The target is an HTH lysR-type domain-containing protein from Enterobacterales.

Target sequence: MKRPDYRTLQALDAVIRERGFERAAQKLCITQSAVSQRIKQLENMFGQPLLVRTVPPRPTEQGQKLLALLRRLNCWRKSGWAMNKPARRRCCCRWR

Starting nanobody, numbered sequentially along the chain: QVQLQESGGGLVQPGGSLRLSCIASGRTDGISISGWFRQVPGKERTFVSGILQDINITYYVNSVKGRFTISRDRAKNTVYLQMNSLKPEDTAVYYCAAFELEDDADYWGQGTQVTVSS

All structures and effects of substitutions described here come from a computational model, not from measurement.

## Mutant 1: Asn56Asp

Asn56, in the binder's CDR2, makes a backbone hydrogen bond to target Arg3. Replacing it with aspartate leaves predicted binding about the same, and the starting design is retained. Asp56 only grazes Arg3, so placing a negative charge near this loop arginine does not produce a salt bridge.

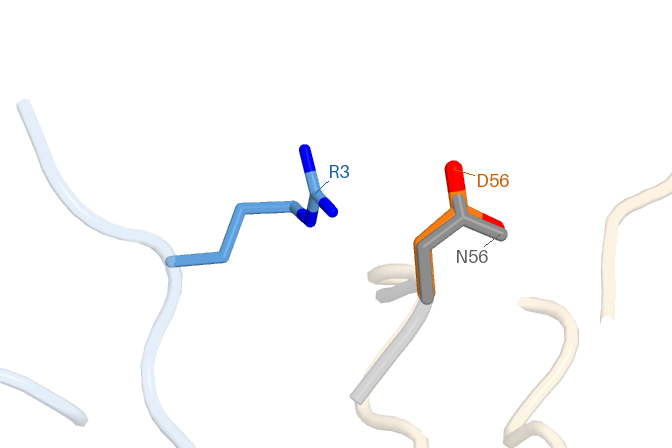
Asn56Asp beside target Arg3, with the old side chain in gray, the new one in orange and the target in blue. Each close-up shows one of several predicted models, with close polar atoms joined by dashes; some don't hold up in repeat predictions, and the text doesn't count them.

## Mutant 2: Ile55Asp

Ile55 in CDR2 rests against Met45 and Phe46 on a target helix. Aspartate here is predicted to impair binding and is not kept. It reaches Phe46 but not Met45, the binder shifts, and binder Tyr59 loses its hydrogen bond to target Arg77. A carboxylate is costly to strip of water, and this nonpolar patch probably offers little in return.

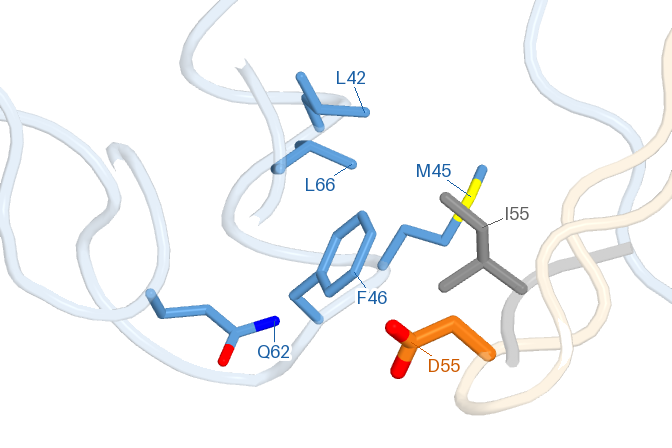
Ile55Asp with target Leu42, Met45, Phe46, Gln62 and Leu66.

## Mutant 3: Ile57Pro/Ala98Asp

Ile57 in CDR2 lies against target Pro4, Asp5, Tyr6 and Leu9, while Ala98 in CDR3 brushes target Trp76. Predicted binding is weaker for the double mutant, which is set aside. Pro57 retains only Pro4, Asp98 remains marginal, and the binder moves. The lost nonpolar contact is a plausible cause, although the new charge may contribute.

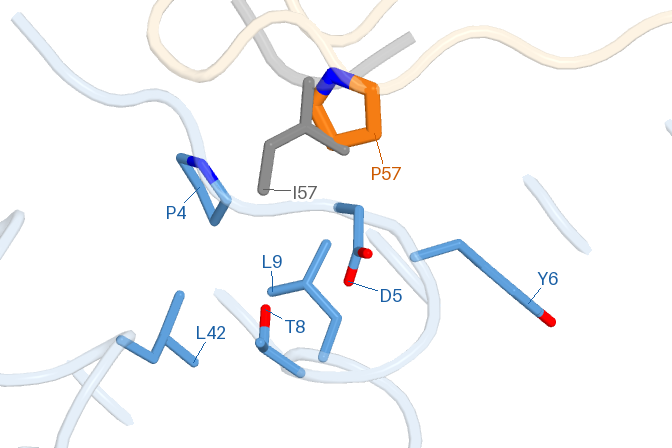
Ile57Pro with target residues including Pro4, Asp5, Tyr6 and Leu9.

## Mutant 4: Asp106Gln

Asp106 in CDR3 forms a salt bridge with target Arg72 and lies against target Trp76, to which it hydrogen-bonds. By the model, the glutamine mutant is about as likely to bind, so aspartate stays. Gln106 hydrogen-bonds to both residues and also touches target Trp95. These neutral contacts appear able to stand in for the charge pair.

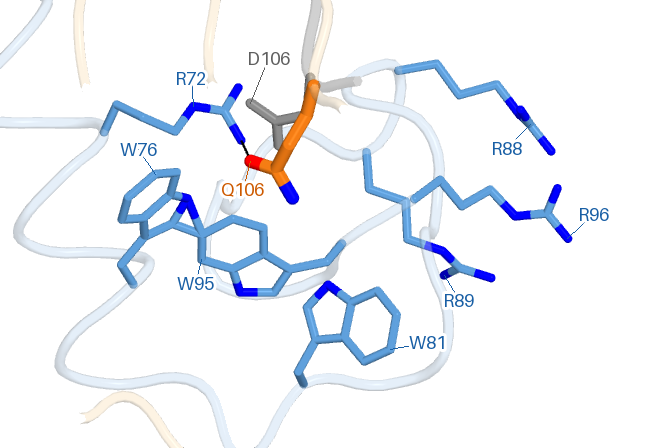
Asp106Gln with target residues including Arg72, Trp76 and Trp95.

## Mutant 5: Tyr107Arg

Tyr107 in CDR3 has no consistent partner on the target. Substituting arginine makes no appreciable difference to predicted binding, and tyrosine is retained. Arg107 finds no partner either, which probably explains why so large a chemical change is tolerated.

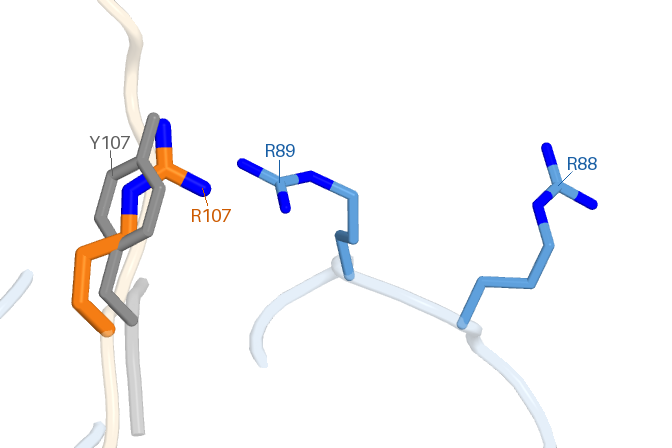
Tyr107Arg with target Arg88 and Arg89.

## Mutant 6: Gly35Ala

Gly35 in CDR1 makes only glancing contact with target Trp76, and alanine adds a single methyl group. The mutant is less likely to bind, by the model, and is dropped. Ala35 does press against Trp76, so the contacts alone do not explain the result. One possibility is that the indole ring needs the space that glycine leaves open.

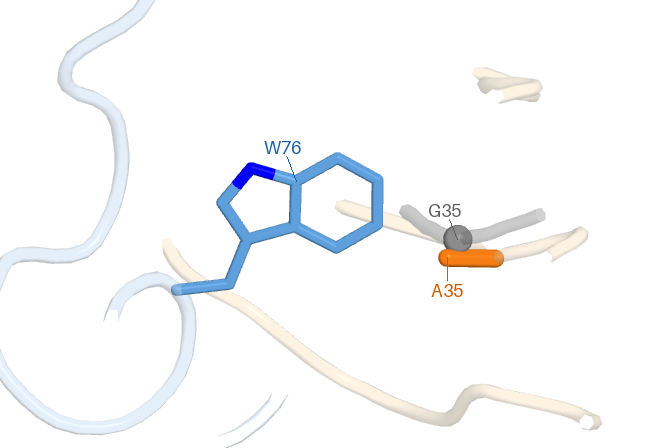
Gly35Ala beside target Trp76.

## Mutant 7: Tyr59Asn

Tyr59 in CDR2 touches target Tyr6 and Arg77 and hydrogen-bonds to the arginine. Asparagine is predicted to improve binding, and this mutant becomes the best design so far. Asn59 keeps the same partners and the hydrogen bond, leaving no obvious cause for the gain. A compact amide may supply the polar interaction with less crowding than a phenol ring.

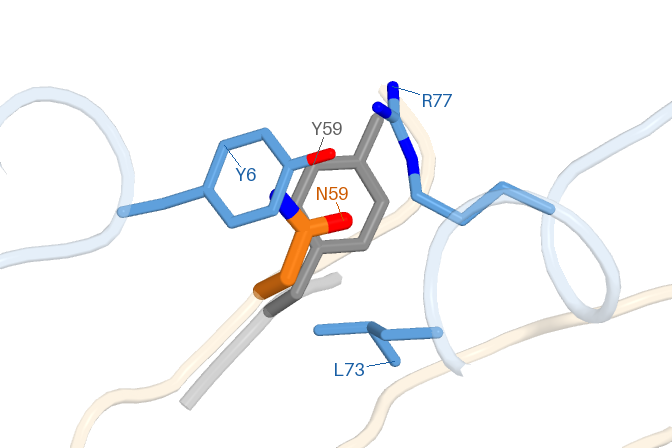
Tyr59Asn with target Tyr6, Leu73 and Arg77.

## Mutant 8: Ile57Leu/Asn59Gly

Binder Ile57 covers target Pro4, Asp5, Tyr6 and Leu9, and the newly adopted Asn59 engages target Tyr6 and Arg77. With leucine and glycine in their places, predicted binding is much weaker, and neither is kept. Leu57 merely skims Pro4 and Leu9, while Gly59 hardly reaches Arg77 and makes no hydrogen bond to it. Two neighboring footholds seem to loosen together, and their shares of the loss cannot be separated.

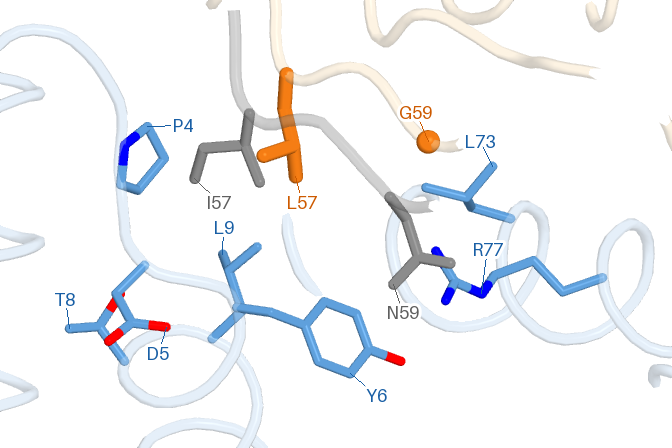
Ile57Leu/Asn59Gly with target residues including Pro4, Tyr6, Leu9 and Arg77.

## Mutant 9: Ile55Val/Asp104Asn

In the best design so far, Ile55 contacts target Met45 and Phe46, and Asp104 in CDR3 forms a salt bridge with target Arg72. Shortening one and neutralizing the other leaves predicted binding essentially unchanged, and the pair is not adopted. Val55 keeps both nonpolar partners, whereas Asn104 only brushes Arg72. This salt bridge may be dispensable because binder Asp106 pairs with the same arginine.

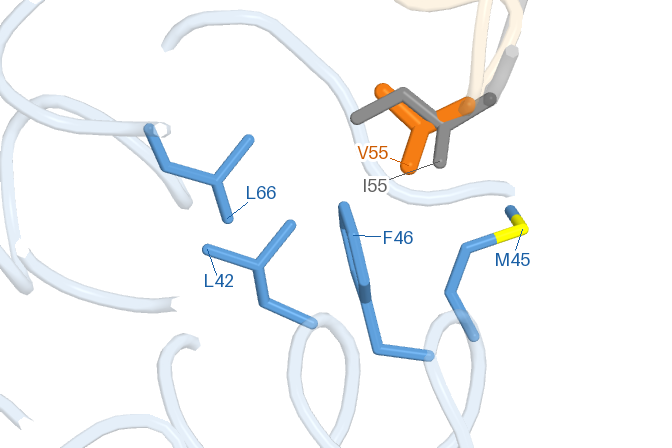
Ile55Val with target Leu42, Met45, Phe46 and Leu66.

## Mutant 10: Asn59Tyr/Phe99Asn

Binder Asn59, next to target Tyr6 and Arg77, reverts to tyrosine, while Phe99 in CDR3, which spans target Leu69, Arg72 and Trp76, becomes asparagine. The combination is predicted to impair binding and is discarded. Tyr59 preserves the contacts at its position, but Asn99 loses Leu69 and the binder shifts. The reversion undoes an earlier gain, so any added cost of removing the aromatic ring is uncertain.

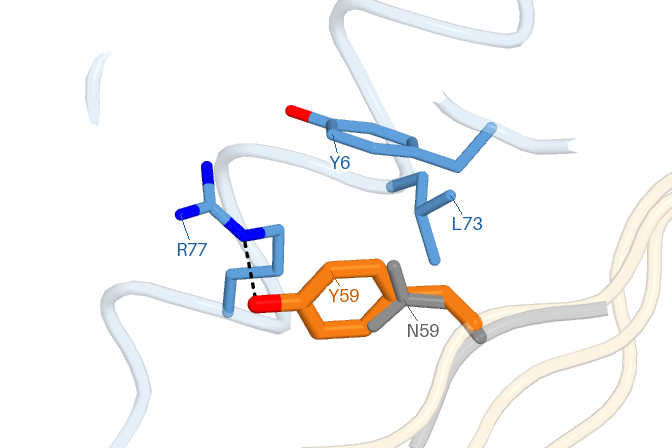
Asn59Tyr with target Tyr6, Leu73 and Arg77.

## Mutant 11: Ile33Leu/Asn56Gly

Ile33 in CDR1 sits against Leu69, Arg72, Leu73 and Trp76 along a target helix, while binder Asn56 has no lasting target contact at this stage. Predicted binding is stronger with both substitutions, giving a new best design so far. Leu33 keeps all of those partners except Leu69, Gly56 has none, and binder Asp104 loses its salt bridge. The contacts do not account for the gain. Leucine's branching may fit the helix better, or glycine may relax the CDR2 backbone.

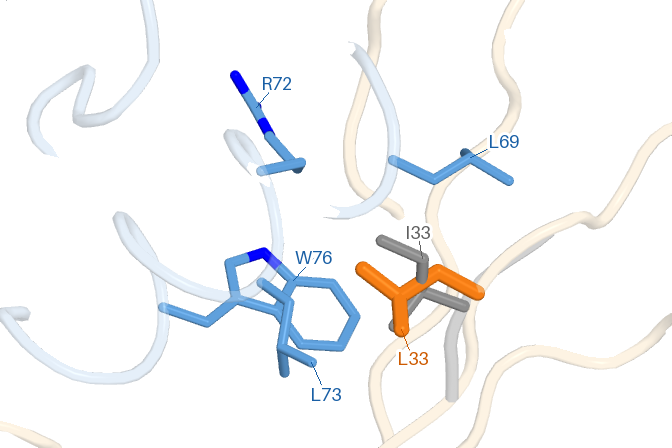
Ile33Leu with target Leu69, Arg72, Leu73 and Trp76.

## Mutant 12: Asp106Glu

Binder Asp106, the partner of target Arg72 and Trp76, is lengthened by one methylene group. The substitution is predicted neither to improve nor to impair binding, and aspartate remains. Glu106 reproduces the salt bridge and the hydrogen bond. Together with the glutamine mutant, this suggests that polar contact matters more here than exact length or charge.

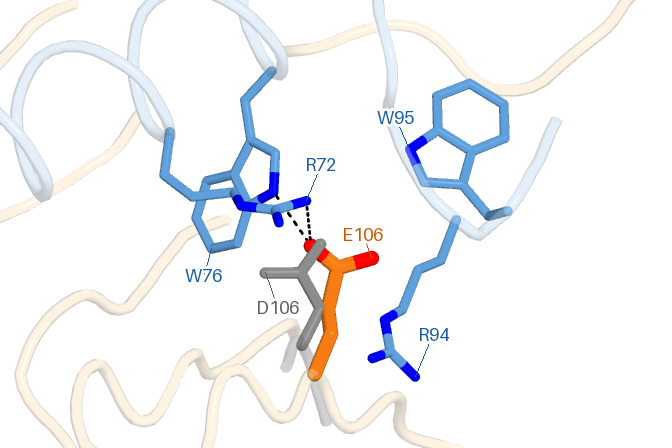
Asp106Glu with target Arg72, Trp76, Arg94 and Trp95.

## Mutant 13: Leu33Met/Leu101Ile

Binder Leu33 touches target Arg72, Leu73 and Trp76, and Leu101 in CDR3 touches target Lys65 and Leu69. The model finds the double mutant about as likely to bind as the best design so far, which keeps its leucines. Met33 and Ile101 meet the same partners as before, so this helical face appears to allow some variety in nonpolar shape.

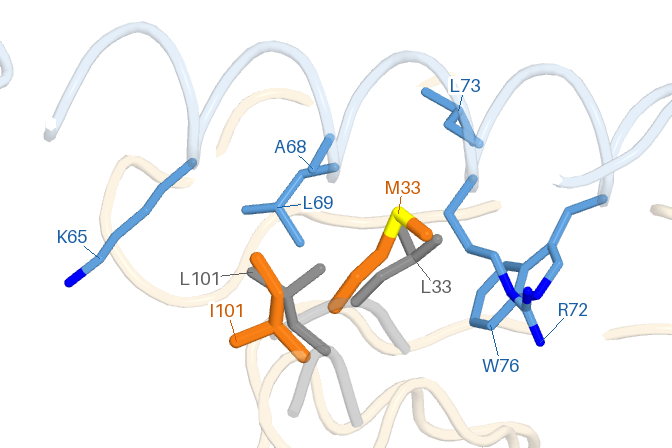
Leu33Met/Leu101Ile with target residues including Lys65, Leu69, Arg72, Leu73 and Trp76.

## Mutant 14: Phe99Pro

Binder Phe99, lying across target Leu69, Arg72 and Trp76, is now changed on its own. Proline is predicted to impair binding severely, and phenylalanine stays. Pro99 still meets Arg72 and Trp76 but loses Leu69, and the binder settles differently. The small ring probably cannot replace the broad aromatic surface, and its restricted backbone may also distort CDR3.

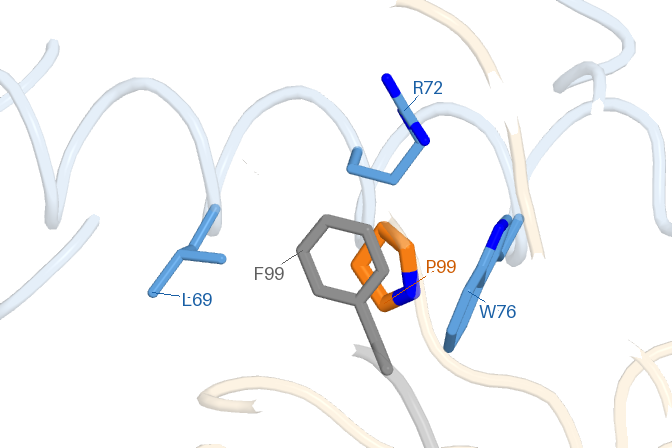
Phe99Pro with target Leu69, Arg72 and Trp76.

## Mutant 15: Leu52Ile/Asp54Ile/Ala105Ile

In CDR2, Leu52 touches target Leu9, while Asp54, like Ala105 in CDR3, has no regular contact with the target. With isoleucine at all three positions, the mutant is more likely to bind, by the model, and becomes the best design so far.

Ile52 now meets target Leu69, Ile54 reaches target Phe46, and Ile105 grazes target Arg72 and Ala87. The binder's framework also gains contacts with a target loop: Phe37 touches Ala82, and Glu44 hydrogen-bonds to Ser79 and the backbone of Gly80. Fuller burial of the target's nonpolar surface is a reasonable explanation, but no single substitution can be credited.

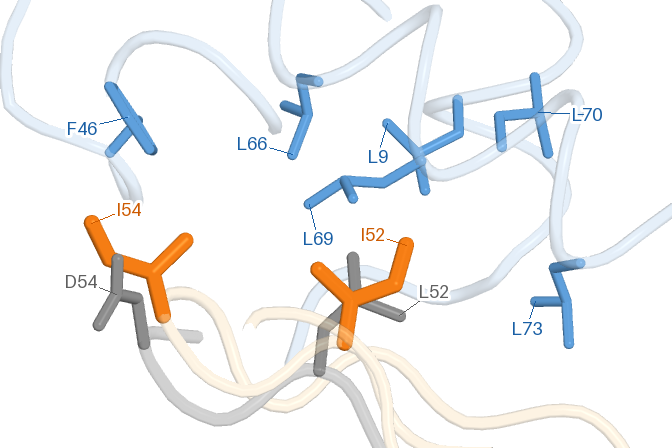
Leu52Ile/Asp54Ile with target residues including Leu9, Phe46 and Leu69.

## Mutant 16: Ser34Met/Gly50Phe

Two small binder residues are enlarged: Ser34 in CDR1, which lightly touches target Trp76, and Gly50 in CDR2, just within reach of target Leu73. Predicted binding is far weaker, and the mutant is rejected. Met34 stays marginal, while Phe50 contacts target Tyr6, Leu73, Trp76 and Arg77. Binder Ser32, Leu33 and Phe37 lose their respective contacts with target Leu69, Arg72 and Trp81. The new ring may act as a wedge between surfaces that already fit, though the methionine could also be responsible.

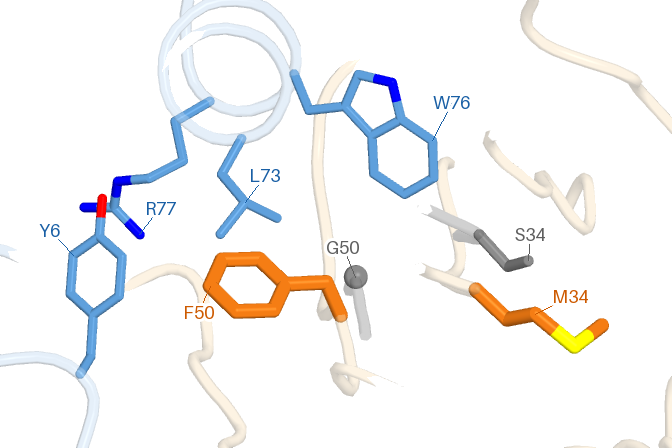
Ser34Met/Gly50Phe with target Tyr6, Leu73, Trp76 and Arg77.

## Mutant 17: Ile55Met/Asn59Phe/Ile105Glu

Binder Ile55 covers target Met45 and Phe46, Asn59 touches target Tyr6 and hydrogen-bonds to target Arg77, and Ile105 skims target Arg72 and Ala87. The triple mutant is much less likely to bind, by the model, and is not carried forward. Met55 keeps both partners, and Glu105 forms no salt bridge with Arg72. Phe59 gives up Arg77 and lies against target Tyr6, Leu9 and Leu73. Trading a hydrogen bond for bulk is a likely contributor, but this mutant does not isolate it.

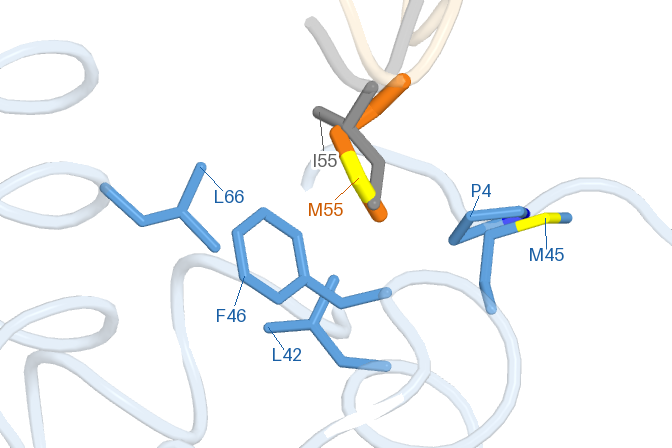
Ile55Met with target residues including Leu42, Met45 and Phe46.

## Mutant 18: Gly35Asn

Binder Gly35, at the edge of target Trp76, receives an amide side chain. Predicted binding weakens sharply, so glycine is retained. Asn35 lies against Trp76, but binder Leu33, Phe37 and Glu44 lose interactions with target Leu73, Trp81 and Ser79, respectively. Since both nonpolar alanine and polar asparagine are disfavored, lack of room is the simplest inference.

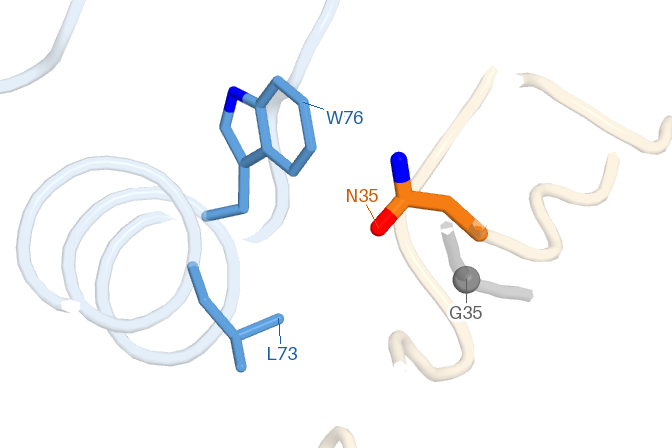
Gly35Asn with target Leu73 and Trp76.

## Mutant 19: Ile55Glu

Binder Ile55, on target Met45 and Phe46, is replaced by glutamate. The substitution is predicted to impair binding and is not kept. Glu55 touches Phe46 and target Leu66 but leaves Met45, and the neighboring binder Ile54 loses Phe46. As with aspartate, a charge seems poorly suited to this patch, even on a longer side chain.

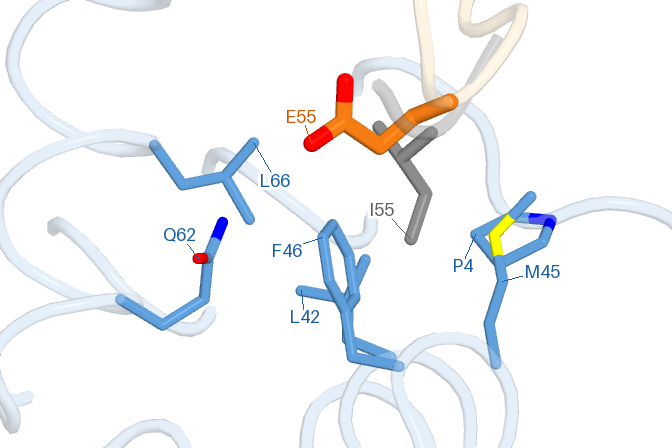
Ile55Glu with target residues including Met45, Phe46 and Leu66.

## What the target wants from a binder

The best design overall is mutant 15, which carries Ile33Leu/Leu52Ile/Asp54Ile/Asn56Gly/Tyr59Asn/Ala105Ile relative to the starting nanobody. Its predicted binding is much stronger than at the start, and the model is confident of its interface.

Final sequence: QVQLQESGGGLVQPGGSLRLSCIASGRTDGISLSGWFRQVPGKERTFVSGIIQIIGITNYVNSVKGRFTISRDRAKNTVYLQMNSLKPEDTAVYYCAAFELEDDIDYWGQGTQVTVSS

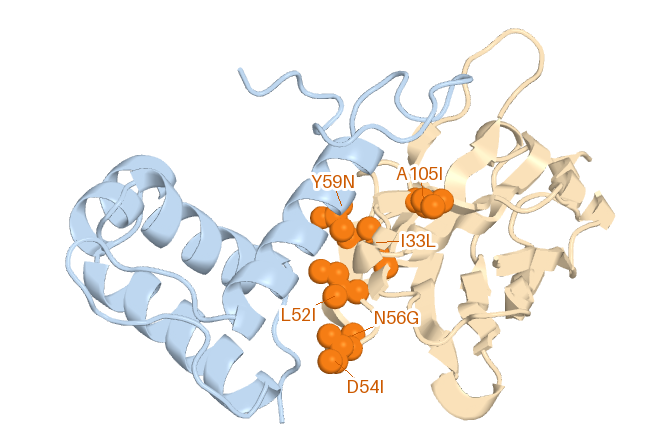
The final complex, with the target in pale blue, the binder in pale orange and the side chains that differ from the start as orange spheres.

The predictions favor a nonpolar surface fitted to the target helix that bears Leu69, Arg72, Leu73 and Trp76. The binder supplies it through aromatic Phe99, framework Phe37 and Phe47, and aliphatic residues at positions 33, 52 and 101. In CDR2, they favor nonpolar side chains at 54 and 55 over the target's Met45 and Phe46 patch. Ile57 covers target Tyr6 and Leu9, although its replacements are tested only alongside other substitutions.

The target's helical arginines take polar partners. Asparagine at binder position 59 is the preferred partner for Arg77 among those tried, while aspartate, glutamate and glutamine at 106 serve Arg72 and Trp76 about equally well.

The predictions argue against an acidic residue at binder position 55, proline at 99 and a side chain in place of Gly35. With less certainty, they also disfavor bulk at 34 and 50, proline or leucine at 57, and loss of the hydrogen bond at 59. Around target Trp76, preserving the space left by small binder residues appears to be worth more than adding contacts.